A histidine at the start of a short helix marked this site on a cyanobacterial acyl-CoA thioesterase, lying close to an exposed β-strand edge. The starting design, a 77-residue minibinder, reached that histidine with both its second strand and its third helix.

Target sequence: MSEEQQNQPQLPPTDAIDSPSTQLLENWYKYPVRVQPHHTDYAGIVWHGSYIAWMEEARVECLRSIGIQFADLVALGCDLPVVDLSVRYHRSLHLGLPAVVKARMAEVSGVRIKWDYIIESPDSQELYVTAKVTLVALDREKGKIMRQLPASVQDVLSRLSTGVRG

Starting binder: GLRLTYTRSRDPDGNIVEDVELTIPDSDLRPEVAERFLALPDDALLERFRAITGGDAELAASLVAFARRTRRSLVRN

Modelled complex:
């Protein structure tokens, strides 16, 4: 018999943070970038990996803007690895041009966090990338999916779901 | 386990559109499935991604970096 059958972990129960307000789903964090030579191949076209790095940067800055600092997650031993992603590359972005990475925490369900991304020109006339990414909270030391998000993260998310901010 | 797909198509204007999808099936129902995938060594993951992307080393490396960056940033960065 497989040991997996005996020890299936239970996902934490969902609570108010699993049903974020419409306001959270509608707010985009905007992360401006300008294409530098190291972002591109020899022809000046942005590498697929550069878009991915920008999305990660935008996510980190978005979390910082709402009071969740990456250093705090590190101190708690909490990793946020990807368990689901969908990326669509629509058209090329070229050396020297500006773009905006738009990131949104679209849904939080237990220990899973879904992110939406759009990468477009600053005037929104050219679409480069769309993406959806699901992260899961992992206890780095144990290599186990956490039972719940860290309390500090839950507190921040609670305030966002209950408050309207100008 | 792991499901990874890569497709190329043309939109109505003739532009090349590329889709990349990565999913760990049953991870919602059986978290230990995700835990086993997340524990794979980077070289094993890279080999799997290279096979699926038809040997595209740049794309495969980008996918490995993306799948593991949060985890690796706590150790190396």
């Amino acid at each position: 018999m497989s040991e997996e059958q005996q020890n299936q972990p239970q996902l934490p129960p969902t609570d108010a943070i699993d049903s974020p307000s419409t306001q959270l789903l509608e707010n985009w964090y905007k992360y401006p970038v300008r294409v530098q030579p190291h972002h591109t191949d020899y022809a000046g076209i942005v590498w697929h990996g550069s878009y991915i790095a920008w999305m990660e940067e935008a996510r980190v800055e978005c979390l910082r803007s709402i009071g969740i600092q990456f250093a705090d997650l590190v101190a708690l031993g909490c990793d946020l690895p990807v368990v689901d992603l969908s990326v669509r590359y629509h058209r090329s972005l070229h050396l020297g041009l500006p773009a905006v990475v738009k990131a949104r925490m679209a849904e939080v369900s237990g220990v899973r966090i879904k992110w939406d991304y759009i990468i477009e020109s600053p005037d929104s006339q050219e679409l480069y990338v769309t993406a959806k990414v699901t992260l899961v909270a992992l206890d780095r030391e144990k290599g186990k999916i956490m039972r719940q998000l860290p309390a500090s993260v839950q507190d921040v998310l609670s305030r966002l779901s209950t408050g309207v901010r100008g | 386990g792991l499901r990874l797909t890569y497709t190329r198509s043309r939109d109505p204007d003739g532009n090349i559109v590329e889709d990349v999808e990565l999913t760990i099936p049953d991870s919602d129902l059986r978290p230990e499935v995700a835990e086993r995938f997340l524990a794979l060594p980077d070289d094993a993951l890279l080999e799997r991604f290279r096979a699926i992307t038809g040997g595209d080393a740049e794309l495969a490396a980008s996918l490995v970096a993306f799948a593991r960056r949060t985890r690796r940033s706590l150790v190396r960065n």

All structures and binding effects described here were computed, and however believable they look, none was measured.

In the starting model, binder residues 18 to 24 paired backbone to backbone with the target strand running from V83 to Y89. The binder's third helix lay alongside, across target W47, H48, G49, I52 and E56, while a loop and the first helix reached target R112, L138 and I145. Each trial swapped binder residues in the parent, meaning the best design up to that point, and was compared with it.

As long as D19A+E21P+F66A was included in trial 1, the binder was predicted to fall far short of the parent. On the pairing strand, D19 had formed a salt bridge with target R88, and E21 had touched target S86. In the third helix, F66 had rested among target I52, E56, V82, L85 and V133. The variant could not be placed reliably. A lost charge, a proline ill suited to a strand and a missing aromatic ring were all plausible causes, and the trial did not separate them.

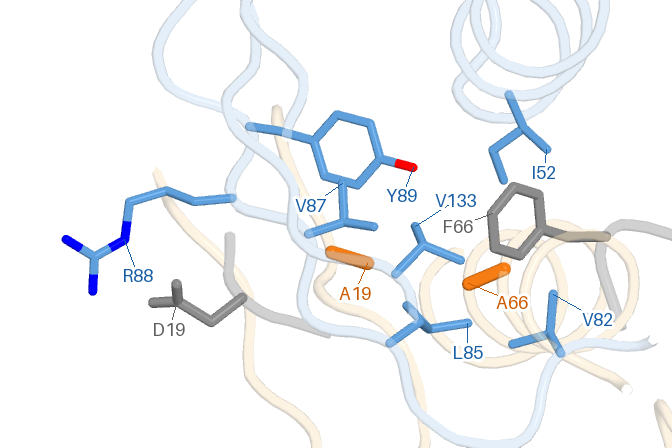
F66A and D19A near target I52, V82, L85 and R88, with old side chains in gray, new ones in orange and target residues in blue. Throughout, dashed lines are the polar contacts of just the one model drawn; the text goes by what most predictions agree on, which may be fewer bonds.

In trial 2, R30I rendered the binder much less potent in the prediction. R30, in the loop before the first helix, had made no consistent contact with the target, yet the isoleucine variant had no dependable placement. The contacts did not explain this result.

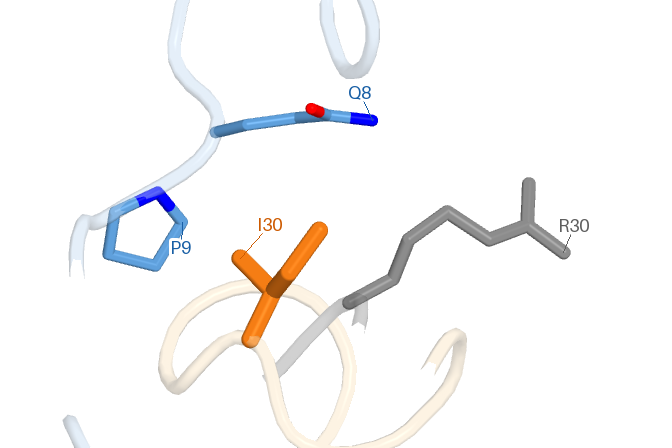
R30I with target Q8 and P9.

According to the modelling, E35Y appeared to compromise binding in trial 3. E35, in the first helix, had leaned on target K144 and I145 and hydrogen-bonded to the I145 backbone. The tyrosine touched target L138 instead, and the binder shifted. Binder D26 took over from D28 in the salt bridge to target R112, S27 lost its backbone hydrogen bond to that arginine, and L29 reached target I145. The new contacts apparently did not repay those given up.

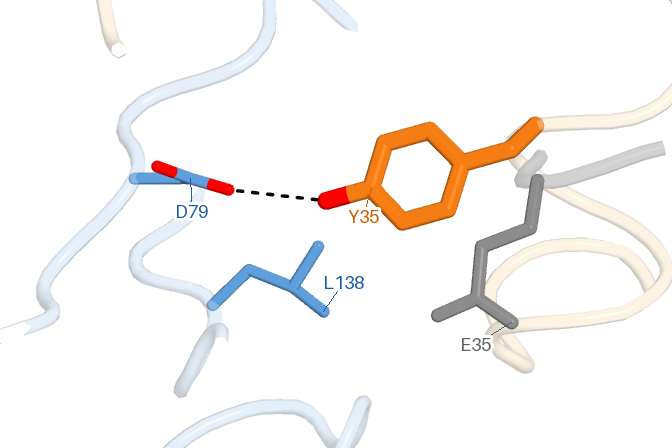
E35Y with target D79 and L138.

With V20T+R69E in trial 4, the binder was expected to underperform the parent badly. V20 had shared backbone hydrogen bonding with target V87, and R69 in the third helix had formed a salt bridge with target E56. No trustworthy complex emerged. Threonine can keep a strand paired, whereas glutamate would set like charges face to face, so R69E was the likelier cause, though it was not tested alone.

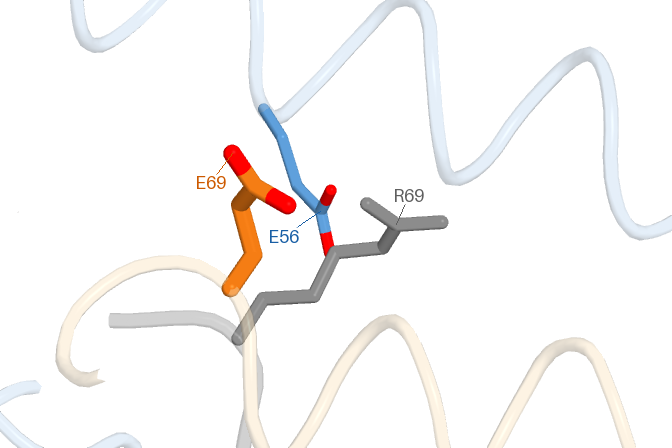
R69E with target E56.

In trial 5, E18I+E35Y+T70S made the binder a weaker predicted partner. E18 had hydrogen-bonded to target H48 while pairing with the backbone of target Y89, and T70 in the third helix had touched target D79 and L80. The variant's position was uncertain. E35Y had already been unfavorable alone, so little could be concluded about the other swaps.

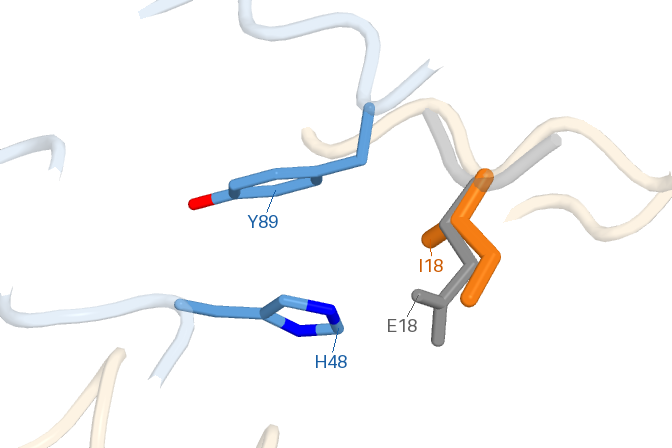
E18I with target H48 and Y89.

In the computation for trial 6, E18N+I24V appeared to boost binding, and this variant became the parent. N18 kept the backbone pairing with target Y89 but let go of target H48, while V24 held target V83 as isoleucine had. The binder shifted, bringing V20 against target Y89 and L29 against target V83, and D26 replaced S27 and D28 as the partner of target R112. Shorter side chains at both ends of the strand may have let it settle more closely, but neither swap could be credited alone.

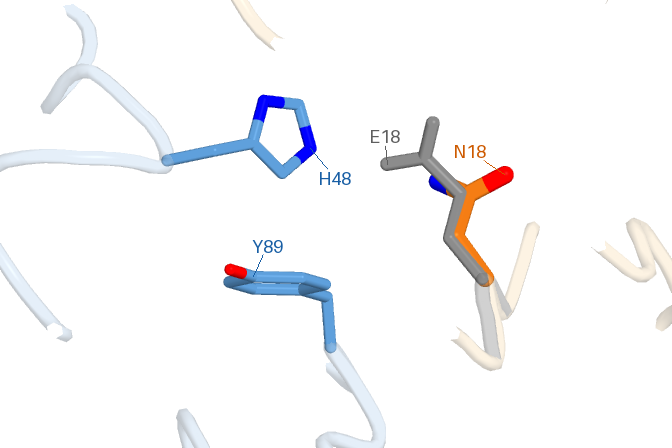
E18N with target H48 and Y89.

Carrying L22I+S62A in trial 7, the binder was predicted to trail the new parent by a wide margin. L22 had paired with the backbone of target L85, and S62 in the third helix had hydrogen-bonded to the backbone of target G49. The model offered no credible placement. One swap added a branch near the strand backbone and the other removed a hydroxyl, and this trial alone could not distinguish their effects.

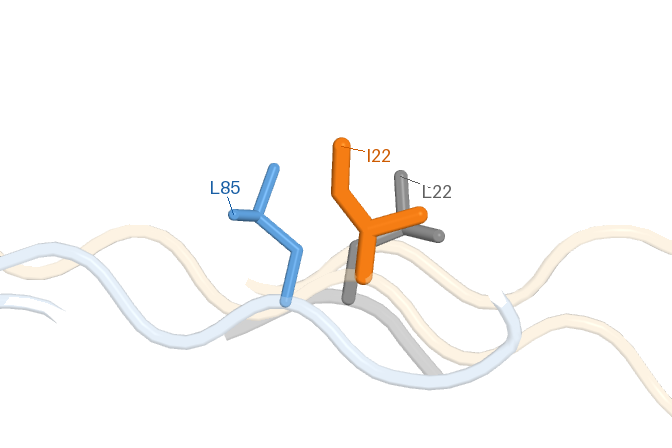
L22I with target L85.

S62A by itself, in trial 8, rendered the binder far less potent as modelled, again with no reliable placement. Alanine suits a helix well but cannot replace the hydroxyl's bond to target G49. A glycine leaves its backbone accessible, and a small polar side chain seemed to be what this spot needed. This swap was enough to account for trial 7.

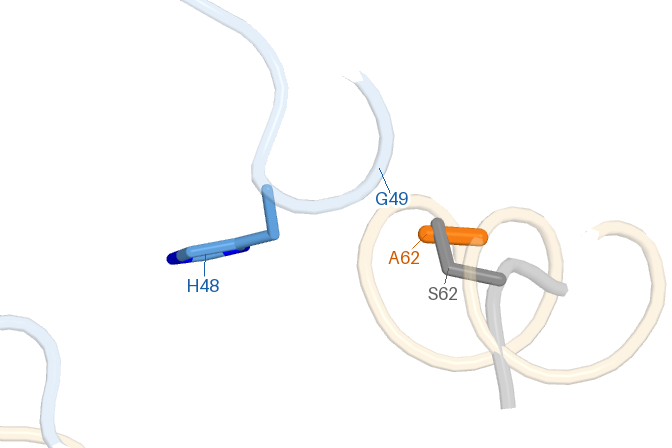
S62A with target H48 and G49.

Going by the prediction, E21A+L22P+E58S appeared to compromise binding severely in trial 9. E21 had sat near the like-charged target D84, L22 had paired with target L85, and E58 in the third helix had touched target W47 and hydrogen-bonded to target H48 and G49. The binder's position was left unresolved. Any relief of repulsion was probably outweighed, since proline lacks the amide hydrogen used in strand pairing and serine has much less reach than glutamate.

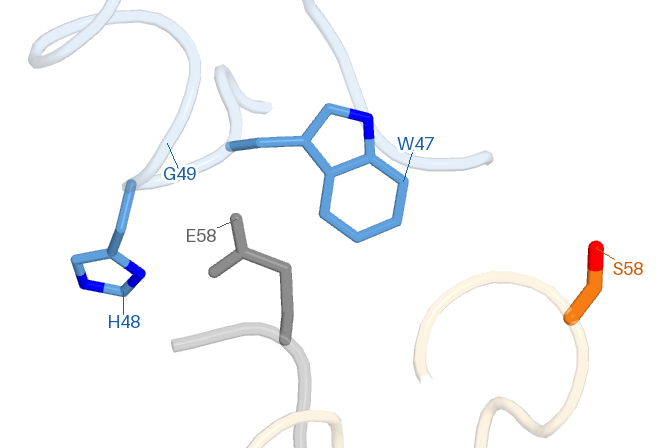
E58S with target W47, H48 and G49.

With only L22I included in trial 10, the binder was expected to track the parent closely, and the swap was not kept. Isoleucine preserved the backbone pairing with target L85 and added side-chain contact there. Its branched shape suits a strand, but the extra contact brought no evident gain.

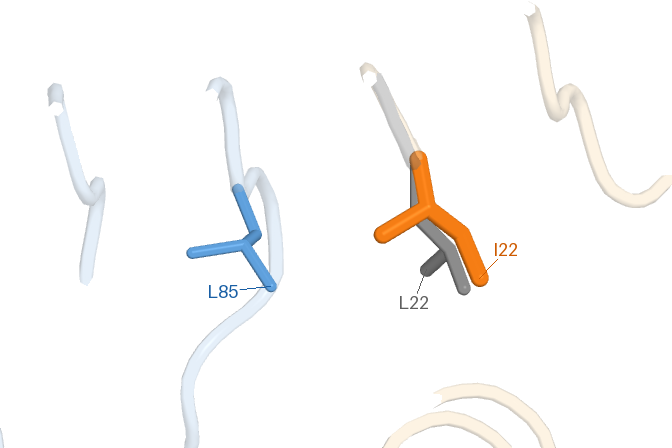
L22I with target L85.

In trial 11, D26F+R76L left the binder with much lower predicted potency. D26, in the loop after the pairing strand, had formed the salt bridge with target R112, while R76 near the binder's end had only grazed target R140. The variant could not be positioned with confidence. Replacing the charge pair with a bulky ring was the more obvious suspect, although both swaps made polar loop positions greasy.

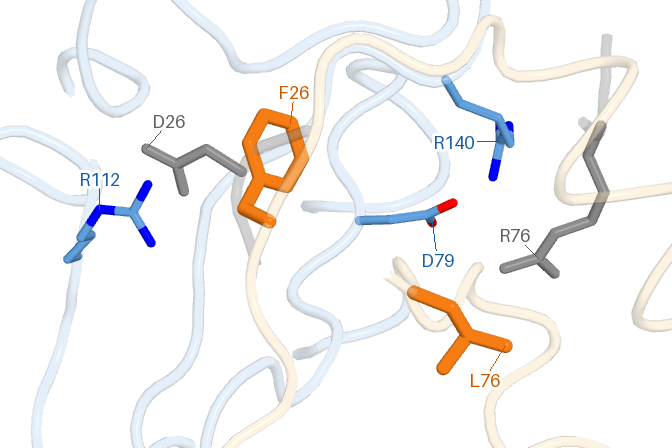
D26F and R76L with target D79, R112 and R140.

By the calculations for trial 12, D26E appeared to improve binding, and it was carried forward. Glutamate kept the salt bridge with target R112. Elsewhere, binder L29 and L74 gained contact with target P81, and binder S62 with target H48. The additional methylene may have let the charges meet while the rest of the binder seated more snugly.

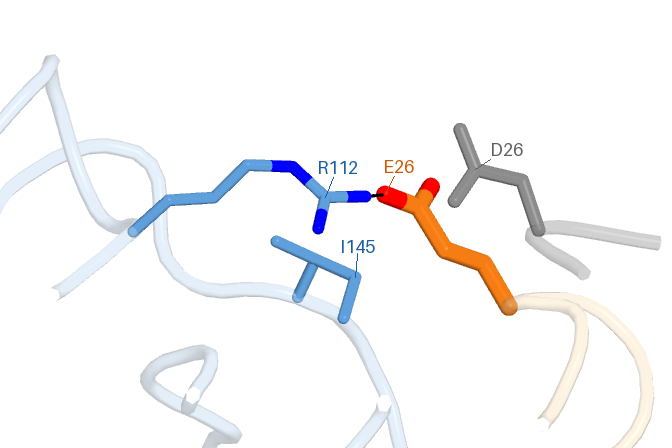
D26E with target R112 and I145.

As long as N18G was present in trial 13, the binder was predicted to do far worse than the parent. N18 had paired with the backbone of target Y89, and the glycine variant found no secure placement. Glycine can make the same backbone bonds in principle, but its flexibility may have loosened this end of the strand.

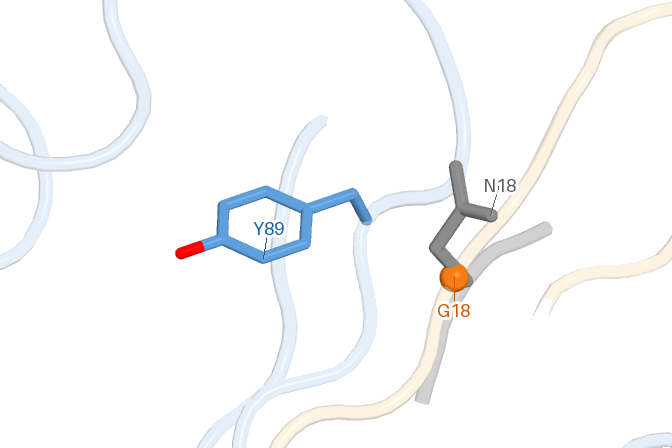
N18G with target Y89.

In trial 14, N18L rendered the binder much less potent by computation. Leucine kept the pairing with target Y89 and touched both that residue and target H48. Binder D11 gained a salt bridge with target R91, and T70 a hydrogen bond to the backbone of target V82. However, binder E58 lost its hydrogen bonds to the side chain and backbone of target H48, and L29 left target P81. A nonpolar group beside the histidine may have disturbed polar contacts worth more than those it added.

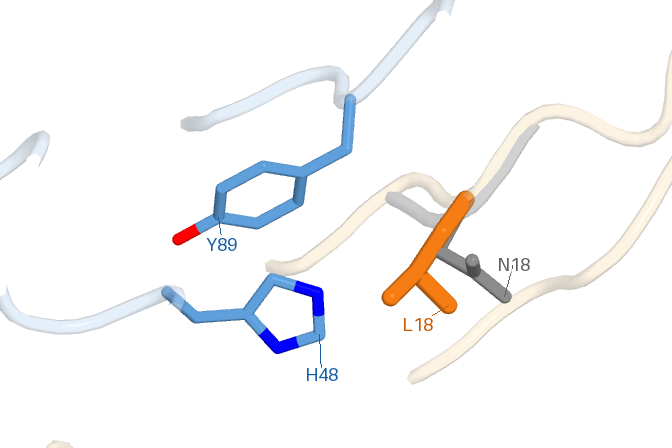
N18L with target H48 and Y89.

As modelled in trial 15, L22I+V24I+T53V appeared to strengthen binding, and all three swaps entered the parent. I22 and the restored I24 kept the same strand pairing with target L85 and V83. Position 53, in the second helix, made no lasting target contact as either threonine or valine. The contacts left the gain unexplained, and although L22I had been neutral in an earlier parent, no swap was isolated here.

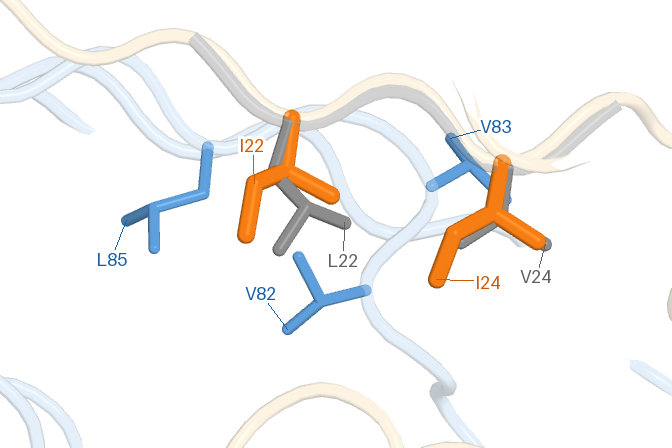
L22I and V24I with target V82, V83 and L85.

With L29I+E58A in trial 16, the binder was expected to lag far behind the parent. Loop residue L29 had nestled among target P81, V83, L138 and I145, whereas isoleucine reached only V83 and L138. A58 still touched target W47 but lost all of the glutamate's contact with target H48. Binder V17 picked up target R88, while I24 lost its side-chain contact with target V83. Both a hydrophobic and a polar anchor had thinned, and either could have driven the loss.

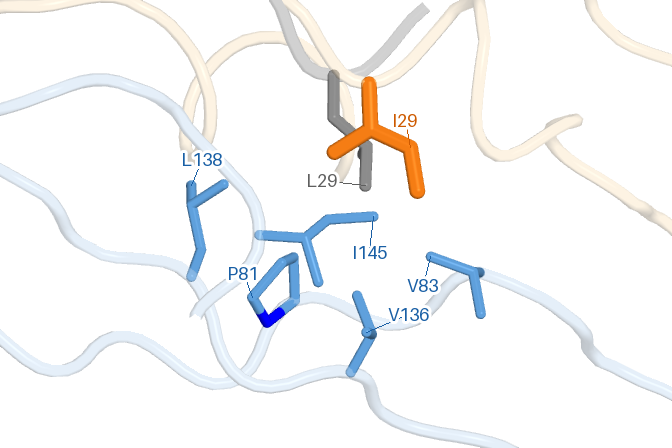
L29I with target P81, V83, V136, L138 and I145.

In trial 17, I24V+E26W+E58G made the binder far weaker in the prediction. I24 had held target V83, E26 had by then come to rest on target I145, and E58 had bonded to target H48. No convincing complex was obtained. Valine had been tolerated at 24 before, so suspicion fell on the bulky tryptophan and on the glycine, which removed a polar anchor and tends to destabilize helices.

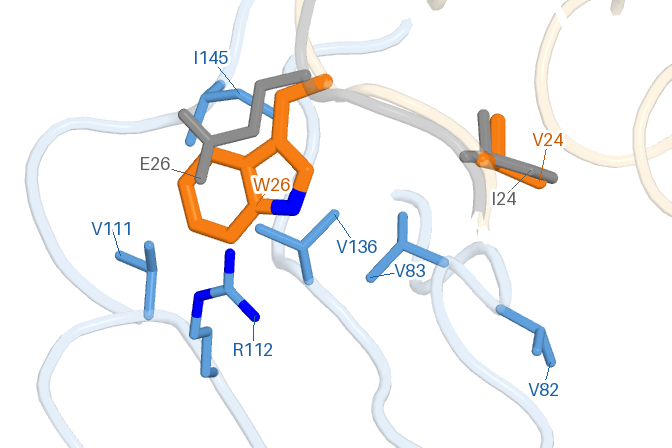
E26W and I24V with target V83, R112, V136 and I145.

The best design overall came from trial 15. It differed from the start by E18N+L22I+D26E+T53V, had a confidently modelled interface and was predicted to bind far better.

Final binder: GLRLTYTRSRDPDGNIVNDVEITIPESDLRPEVAERFLALPDDALLERFRAIVGGDAELAASLVAFARRTRRSLVRN

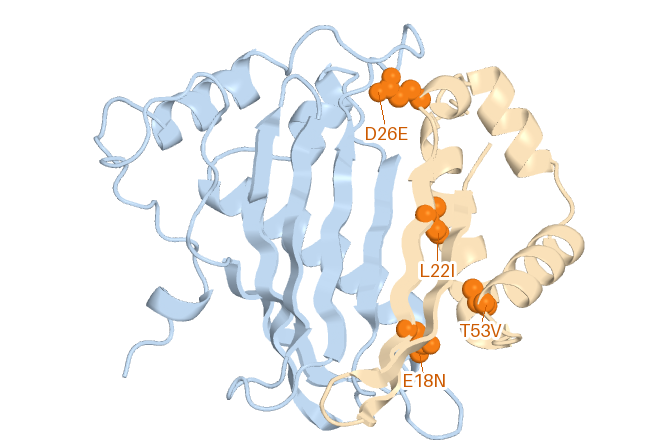
The whole final complex, with the target in pale blue, the binder in pale orange and side chains that differ from the start as orange spheres.

The predictions favored a binder that paired along target V83, L85, V87 and Y89 through positions 24, 22, 20 and 18. Aliphatic side chains served at 20, 22 and 24, while asparagine at 18 fared much better than glycine or leucine. On the third helix, the clearest preference was for serine at 62, bonding to target G49. Glutamate at 58 held target H48, and every variant without it did poorly, though each carried other swaps. Glutamate was also preferred at 26, near target R112 and I145.

With less direct evidence, the models favored F66 against target I52, V82 and L85, L29 in the hydrophobic patch around target P81, and the salt bridges from D19 to target R88 and R69 to target E56. They argued against proline in the pairing strand, large aromatics at 26 or 35, an acid facing target E56, and isoleucine in place of R30, even though that arginine had no regular partner on the target.